# Reading an antibody interface on a DUF4290 protein

The target, a DUF4290 domain-containing protein from the Bacteroidota/Chlorobiota group: MSYDRDILDRKVGRNAQLFAQAIARLDTARARFPYLRILVCLIEKAHPEWTRPEPRPRRVARLAEKMSGGALCPEEVAAVAQARDDERSPRSNGQKVKR

The starting antibody Fv: VH: QVQLPESGPRLVKPSETLSLTCSVSGESIESGAEYYTWIRQHPGKGLEWIGNIFVWGTPQYSPSLKTRLTISIDTSKNQFYLRLNSATAADTAVYYCARLGYNIYKKKRRRGGFDVWGQGTTVTVSS VL: DIVMTQSPLSLPVTPGEPASISCRSSQSLAWSDDTHVLDWYLQKPGQSPQLLIYLASNRASGVPDRFSGSGSGTYFTLKISRVEAEDVGVYYCMQRLQLPYTFGQGTKVEIK

The two are predicted to dock like this:
Amino acid sequence: MSYDRDILDRKVGRNAQLFAQAIARLDTARARFPYLRILVCLIEKAHPEWTRPEPRPRRVARLAEKMSGGALCPEEVAAVAQARDDERSPRSNGQKVKR
Amino acid sequence: QVQLPESGPRLVKPSETLSLTCSVSGESIESGAEYYTWIRQHPGKGLEWIGNIFVWGTPQYSPSLKTRLTISIDTSKNQFYLRLNSATAADTAVYYCARLGYNIYKKKRRRGGFDVWGQGTTVTVSS
Amino acid sequence: DIVMTQSPLSLPVTPGEPASISCRSSQSLAWSDDTHVLDWYLQKPGQSPQLLIYLASNRASGVPDRFSGSGSGTYFTLKISRVEAEDVGVYYCMQRLQLPYTFGQGTKVEIK
Repeated sequence: MSYDRDILDRKVGRNAQLFAQAIARLDTARARFPYLRILVCLIEKAHPEWTRPEPRPRRVARLAEKMSGGALCPEEVAAVAQARDDERSPRSNGQKVKR
Repeated sequence: QVQLPESGPRLVKPSETLSLTCSVSGESIESGAEYYTWIRQHPGKGLEWIGNIFVWGTPQYSPSLKTRLTISIDTSKNQFYLRLNSATAADTAVYYCARLGYNIYKKKRRRGGFDVWGQGTTVTVSS
Repeated sequence: DIVMTQSPLSLPVTPGEPASISCRSSQSLAWSDDTHVLDWYLQKPGQSPQLLIYLASNRASGVPDRFSGSGSGTYFTLKISRVEAEDVGVYYCMQRLQLPYTFGQGTKVEIK
């Protein structure tokens, strides 16, 4: 099956790659946002070695761009990844930290 | 066609809040470029990035201003805002709003730099 | 923070002659082998900045083809093949590979 040969990152797998492509078909950033949060989470969990915030959002964005065939904007993905990092850090205006 | 006029008080007293509005015309914030930015320029100096906001409302801030800075968006008014608390004379500058444009580059979605700028508004912080 | 260093800071020019401005970053600006997240802006006297070049080498809409950008990694160049009087102003490079976005100091281009 051609999908197995087209897997760009075996740690995230085929389903995450198809999900990235589906997200890219949504017309607005507002529509993409909740699904990008899920995609970023999947990529981060598949790559626990990516532990530093500054390099991790960039690396996540680069992989998401590749998995979507360039249809996802890497700056948008990086912003979502950074927002998730900020939510987990008390130093990022800790009043907004969610459990 | 897209325009980003800045507005707000031009004179701010020290310790008070500097508040500016960017009104977006010629596109909808919700369906247009989606990324809007504040940049400032001190008298006789270069450009300094202040922060971004995305259409889903999550701002990004310059670390040097982060503790005093709030950027927000109101999609129903097609506006985004700058609030800088505890103003000092060091905050005297021309303030620009700008759009981080959306481009198709080699058949990929990419941001292509700040392709639209407001005319700028001078804010003076003094007694 | 990525530091952007422009050279020269002042560039007197004669109309009709070529001009070149360099920009060096403290870290590589490569997103990929063929993509570098470096933009160039011109601020004409009394005006807002305007985008000239994005992603190192792509001219923005309406920018004359006498402007060209090149470079990779940490070193980038803006060239004007034949300077015109309307090209005076301050030129800035900017990186947006990572936050915070940072500008070079500016290069003031003026007629001799």

Numbering runs sequentially along each chain. Antibody residues carry VH or VL, and the rest belong to the target.

The site is mostly helical. It includes a stretch from A24 to F33, a face bearing R58, R62 and E65, and a loop from G70 to C73 leading into a helix with acidic E75 and E76, then nonpolar A79 and V80. Every structure and binding effect here is a prediction model's best guess, and none is measured.

## VH E34->R/R109->S

VH E34 forms a salt bridge with R32 and contacts A29. VH R109 hydrogen-bonds to the backbone of A24 and G70 and rests on C73. True or false: this pair weakens predicted binding?

Result: True, and greatly. The model cannot place the candidate reliably. Putting a positive charge opposite R32 and shortening VH R109 could each be responsible.

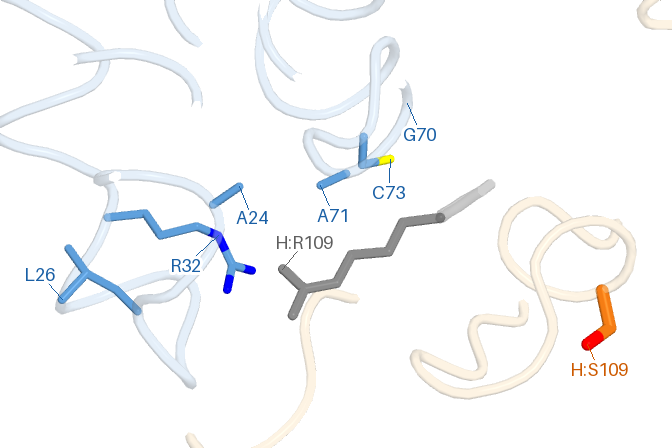
VH R109->S, overlaid on the earlier pose near A24, R32, G70 and C73, with the old side chain gray, the new one orange and target residues blue. The close-ups each come from a single predicted structure, whose polar contacts are dashed; the text counts only contacts that most of the models share.

## VH R110->Y/VL S32->L

VH R110 bridges E65 and E75 and lies against P74, while VL S32 grazes R62. Would these replacements be a step backward?

Result: Yes, predicted binding worsens sharply, and no dependable pose emerges. Tyrosine cannot supply a positive charge between two glutamates, a plausible cause, though the leucine may contribute.

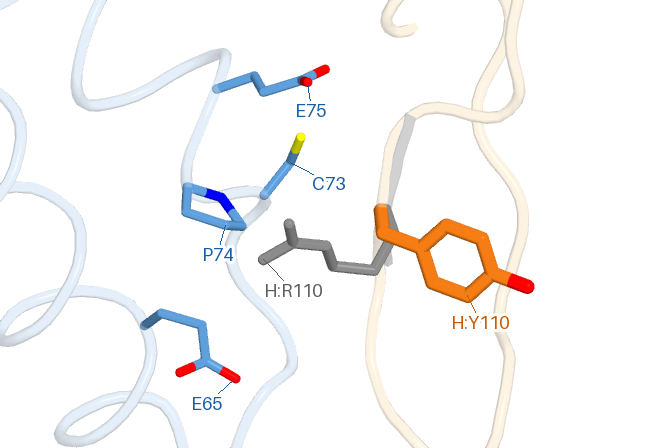
VH R110->Y with E65, P74 and E75.

## VH F54->G/R111->K

VH F54 sits against A79, and VH R111 against C73 and E75. Would this pair tighten or loosen the modelled grip?

Result: Loosen it, leaving the pose uncertain. Glycine removes a whole ring, and lysine keeps the charge but lacks arginine's flat tip, so both may cost contact surface.

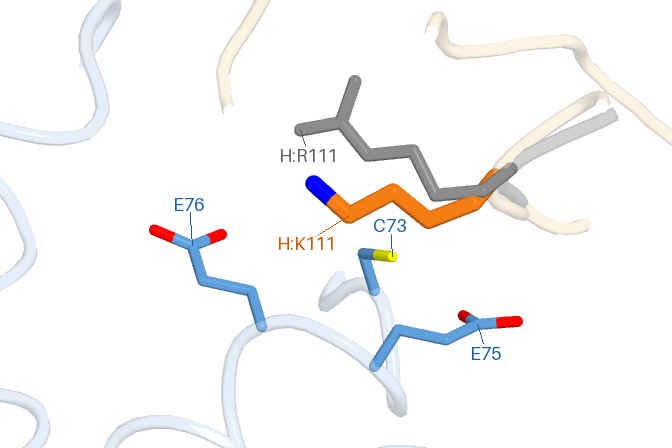
VH R111->K with C73, E75 and E76.

## VH W56->Y/R109->Q

VH W56 covers A29, F33, A79 and V80, while VH R109 reaches A24, G70 and C73. Would ordering this candidate give us a better binder?

Result: No, a much worse one by prediction, with no trustworthy pose. Tyrosine may be too small for that nonpolar patch. Both candidates lacking VH R109 fare badly, but neither isolates it.

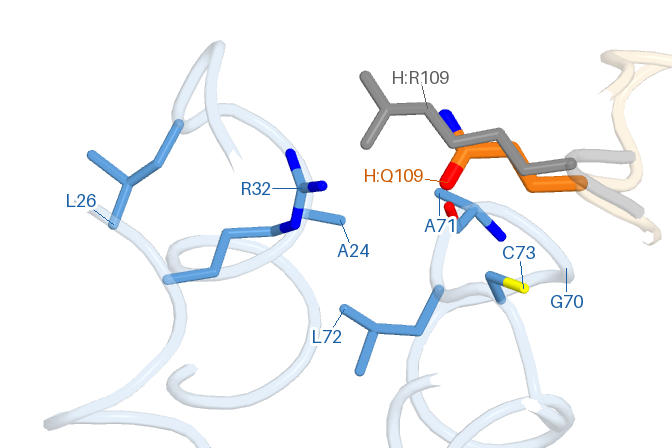
VH R109->Q with A24, R32, G70 and C73.

## VH Y35->D/VL S32->Y

VH Y35 only brushes E75, as VL S32 does R62. How should this candidate rank against the best design so far, still the starting Fv?

Result: About level in predicted binding, so it is set aside. VL Y32 lies against R62, E65 and P74 and hydrogen-bonds to E65, while VH D35 makes no lasting contact. The pose shifts and VH R110 loses its bridge to E65, so gains and losses may cancel.

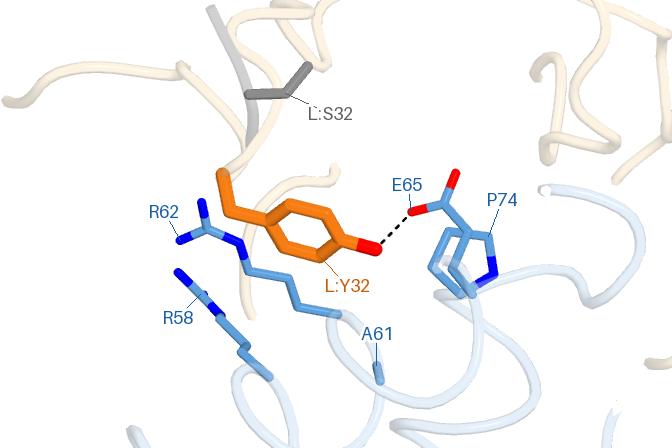
VL S32->Y with R62, E65 and P74.

## VH F54->W/R111->F

Recall that VH F54 meets A79, and VH R111 meets C73 and E75. True or false: these replacements make a weaker binder?

Result: False, it is predicted to be stronger and becomes the best design so far. Both new rings keep the old contacts and add E76, which VH W56 now reaches too. Glutamate has a nonpolar stem, and covering it with broad rings may matter more here than matching its charge.

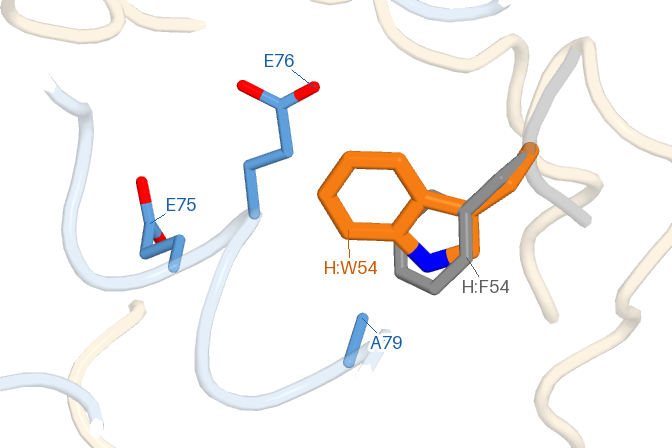
VH F54->W with E75, E76 and A79.

## VH W54->K/VL R96->K

VH W54 spans E76 and A79, and VL R96 now only skims E75. Would two lysines be a step backward?

Result: Yes, a long one in predicted binding. VH K54 hardly reaches either partner, and VL K96 has no steady contact. The pose moves, pulling VH W56 off E76, A79 and V80. The ring at VH 54 probably helps seat that neighbor.

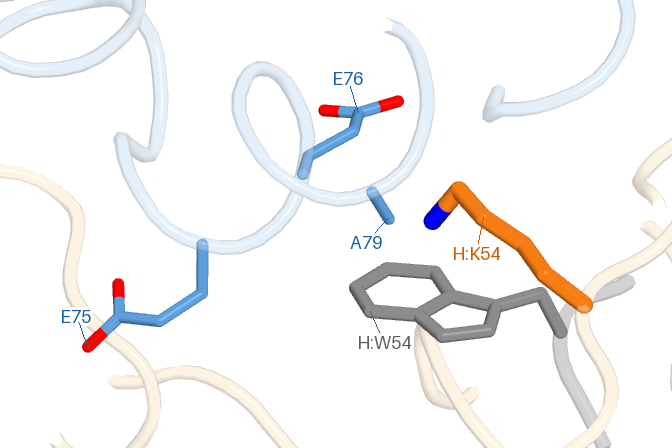
VH W54->K with E75, E76 and A79.

## VH K108->Y/VL W31->V

VH K108 lightly touches G70. VL W31 spreads over R58, A61, R62 and P74, with a backbone hydrogen bond to R62. Would this pair tighten or loosen the grip?

Result: Loosen it severely, the model predicts, and the pose is unresolved. Valine cannot cover what tryptophan does, making it the likelier cause, though the tyrosine is not tested alone.

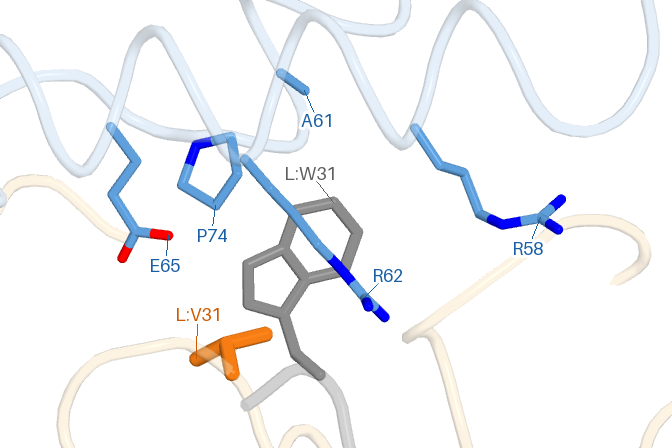
VL W31->V with R58, A61, R62 and P74.

## VH V55->T/L100->I

VH V55 makes a backbone hydrogen bond to R30, and VH L100 has no stable target contact. Would ordering this candidate give us a better binder?

Result: Yes, a far better one by prediction, and it becomes the best design so far. VH T55 keeps the bond and also nestles against R30. VH Y35 and VL Y101 gain hydrogen bonds to E75, while VL W31 loses its bond to R62. Threonine may suit a polar neighbor, and VH I100, still off the target, may adjust the loops. The contacts do not fully explain so large a gain.

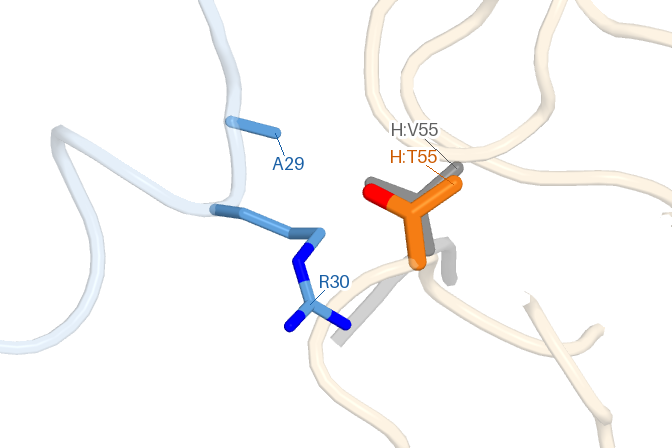
VH V55->T with A29 and R30.

## VH N103->V/VL V37->L

Neither VH N103 nor VL V37 consistently touches the target. How should this candidate rank against the best design so far?

Result: Level in predicted binding, so it is not kept. VH V103 stays clear and VL L37 reaches E75, but both tyrosine hydrogen bonds to E75 disappear, perhaps an even trade.

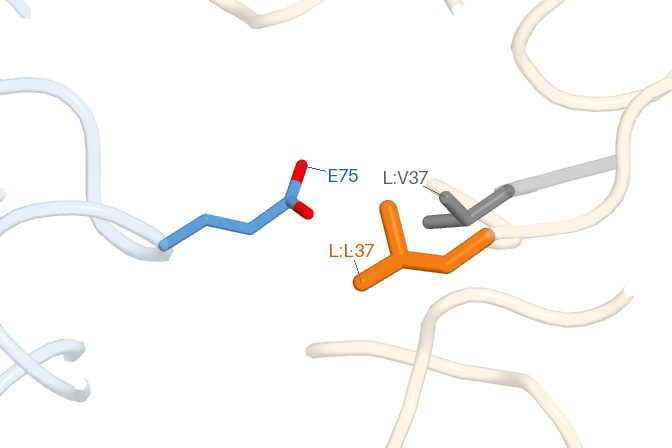
VL V37->L with E75.

## VH E30->D/P59->A

VH E30 now leans on R30, while VH P59 has no regular partner. True or false: this pair weakens binding?

Result: False; predicted binding barely shifts, and we keep neither replacement. VH D30 forms a salt bridge with R30, VH A59 remains out of contact, and the two tyrosine bonds to E75 are lost. A bridge competing with water may be worth little.

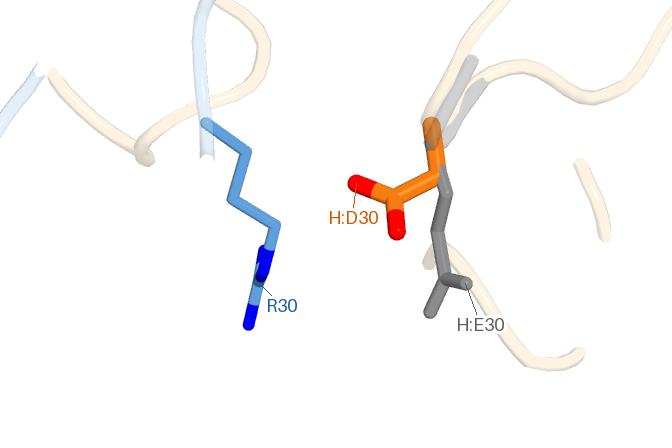
VH E30->D with R30.

## VH W54->V/VL Y101->I

VH W54 covers E76 and A79, and VL Y101 hydrogen-bonds to E75. Would these replacements be a step backward?

Result: Yes, predicted binding falls steeply. Neither new residue holds a contact, the pose shifts, and VH E34 loses A29 and R32. Together with the glycine and lysine candidates, this suggests VH 54 needs an aromatic ring.

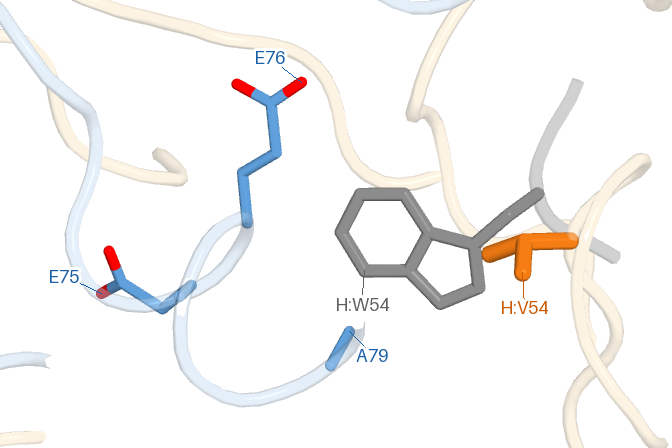
VH W54->V with E75, E76 and A79.

## VH E30->L/VL A30->T

VH E30 rests against R30, and VL A30 makes no persistent contact. Would this pair tighten or loosen the modelled grip?

Result: Neither, likely, so it is not carried forward. VH L30 still lies against R30, and VL T30 just grazes R58. A negative charge at VH 30 seems dispensable.

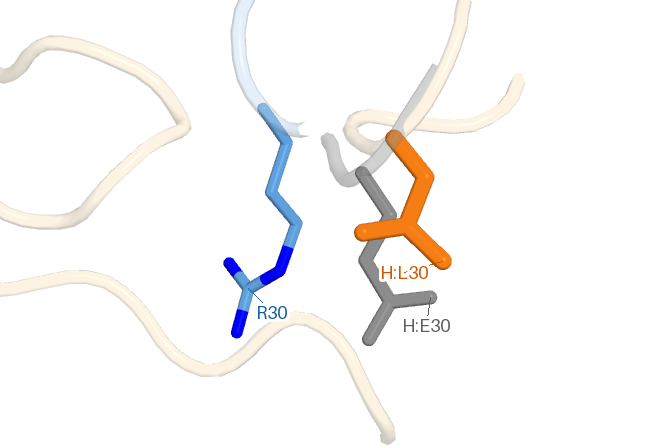
VH E30->L with R30.

## VH Y102->R/VL Y101->D

VH Y102 contacts C73, and VL Y101 bonds to E75. Would ordering this candidate give us a better binder?

Result: No, the prediction is an equivalent one, and the best design so far stands. In a shifted pose, VH R102 sits near like-charged R32, VL D101 bridges to the target's terminal R99, and VH R109 picks up C73. These may offset one another, and neither tyrosine appears essential.

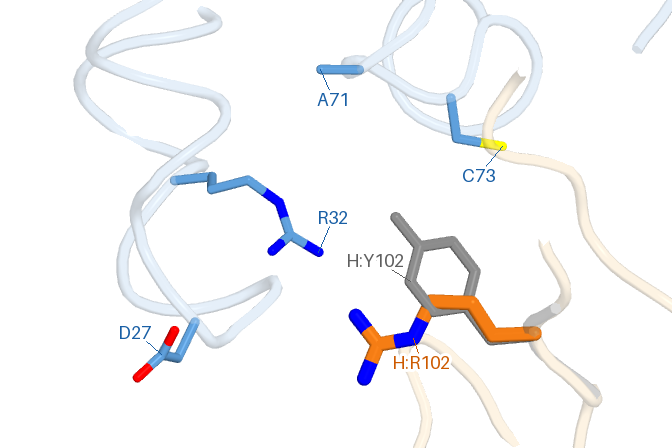
VH Y102->R with R32, A71 and C73.

## VH Y35->K/F111->I

VH Y35 hydrogen-bonds to E75, and VH F111 covers C73, E75 and E76. How should this candidate rank against the best design so far?

Result: Below it in predicted binding. VH K35 finds no steady partner despite the acids nearby, and VH I111 keeps C73 and E75 but misses E76. Since an earlier candidate tolerates losing VH Y35, the missing phenylalanine ring is the stronger suspect.

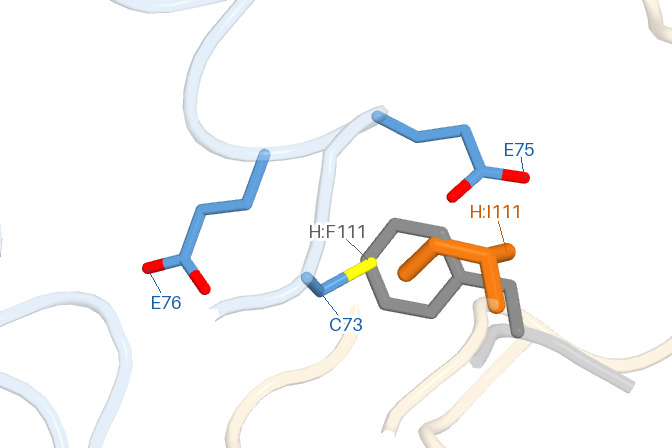
VH F111->I with C73, E75 and E76.

## The final design

The best overall carries VH F54->W/V55->T/L100->I/R111->F. It is predicted to bind far better than the start, with a confidently modelled interface.

Its sequence: VH: QVQLPESGPRLVKPSETLSLTCSVSGESIESGAEYYTWIRQHPGKGLEWIGNIWTWGTPQYSPSLKTRLTISIDTSKNQFYLRLNSATAADTAVYYCARIGYNIYKKKRRFGGFDVWGQGTTVTVSS VL: DIVMTQSPLSLPVTPGEPASISCRSSQSLAWSDDTHVLDWYLQKPGQSPQLLIYLASNRASGVPDRFSGSGSGTYFTLKISRVEAEDVGVYYCMQRLQLPYTFGQGTKVEIK

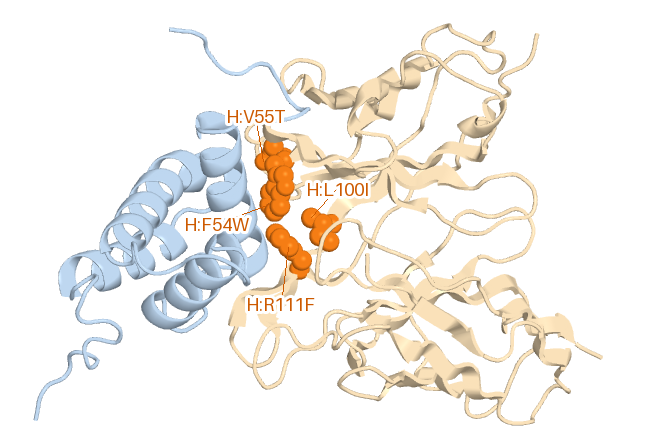
The final complex, with the target pale blue, the binder pale orange and the replaced side chains as orange spheres.

## What does this target want?

The predictions favor broad aromatic side chains: VH W54 over E76 and A79, VH W56 on the nonpolar patch around F33 and V80, VH F111 across C73, E75 and E76, and VL W31 between R58 and P74. They also favor VH T55 beside R30, together with VH I100.

Around these, the favored design keeps acidic VH E34 opposite R32, basic VH R110 near E65, and VH R109 along the G70 loop. VH 30 accepts acidic or nonpolar side chains, and the tyrosine bonds to E75 appear replaceable.

The predictions argue against shrinking the four main rings, reversing the charge at VH 34, or trading a ring for lysine simply because a glutamate lies nearby. Since every replacement comes paired with another, each single-position preference remains an inference.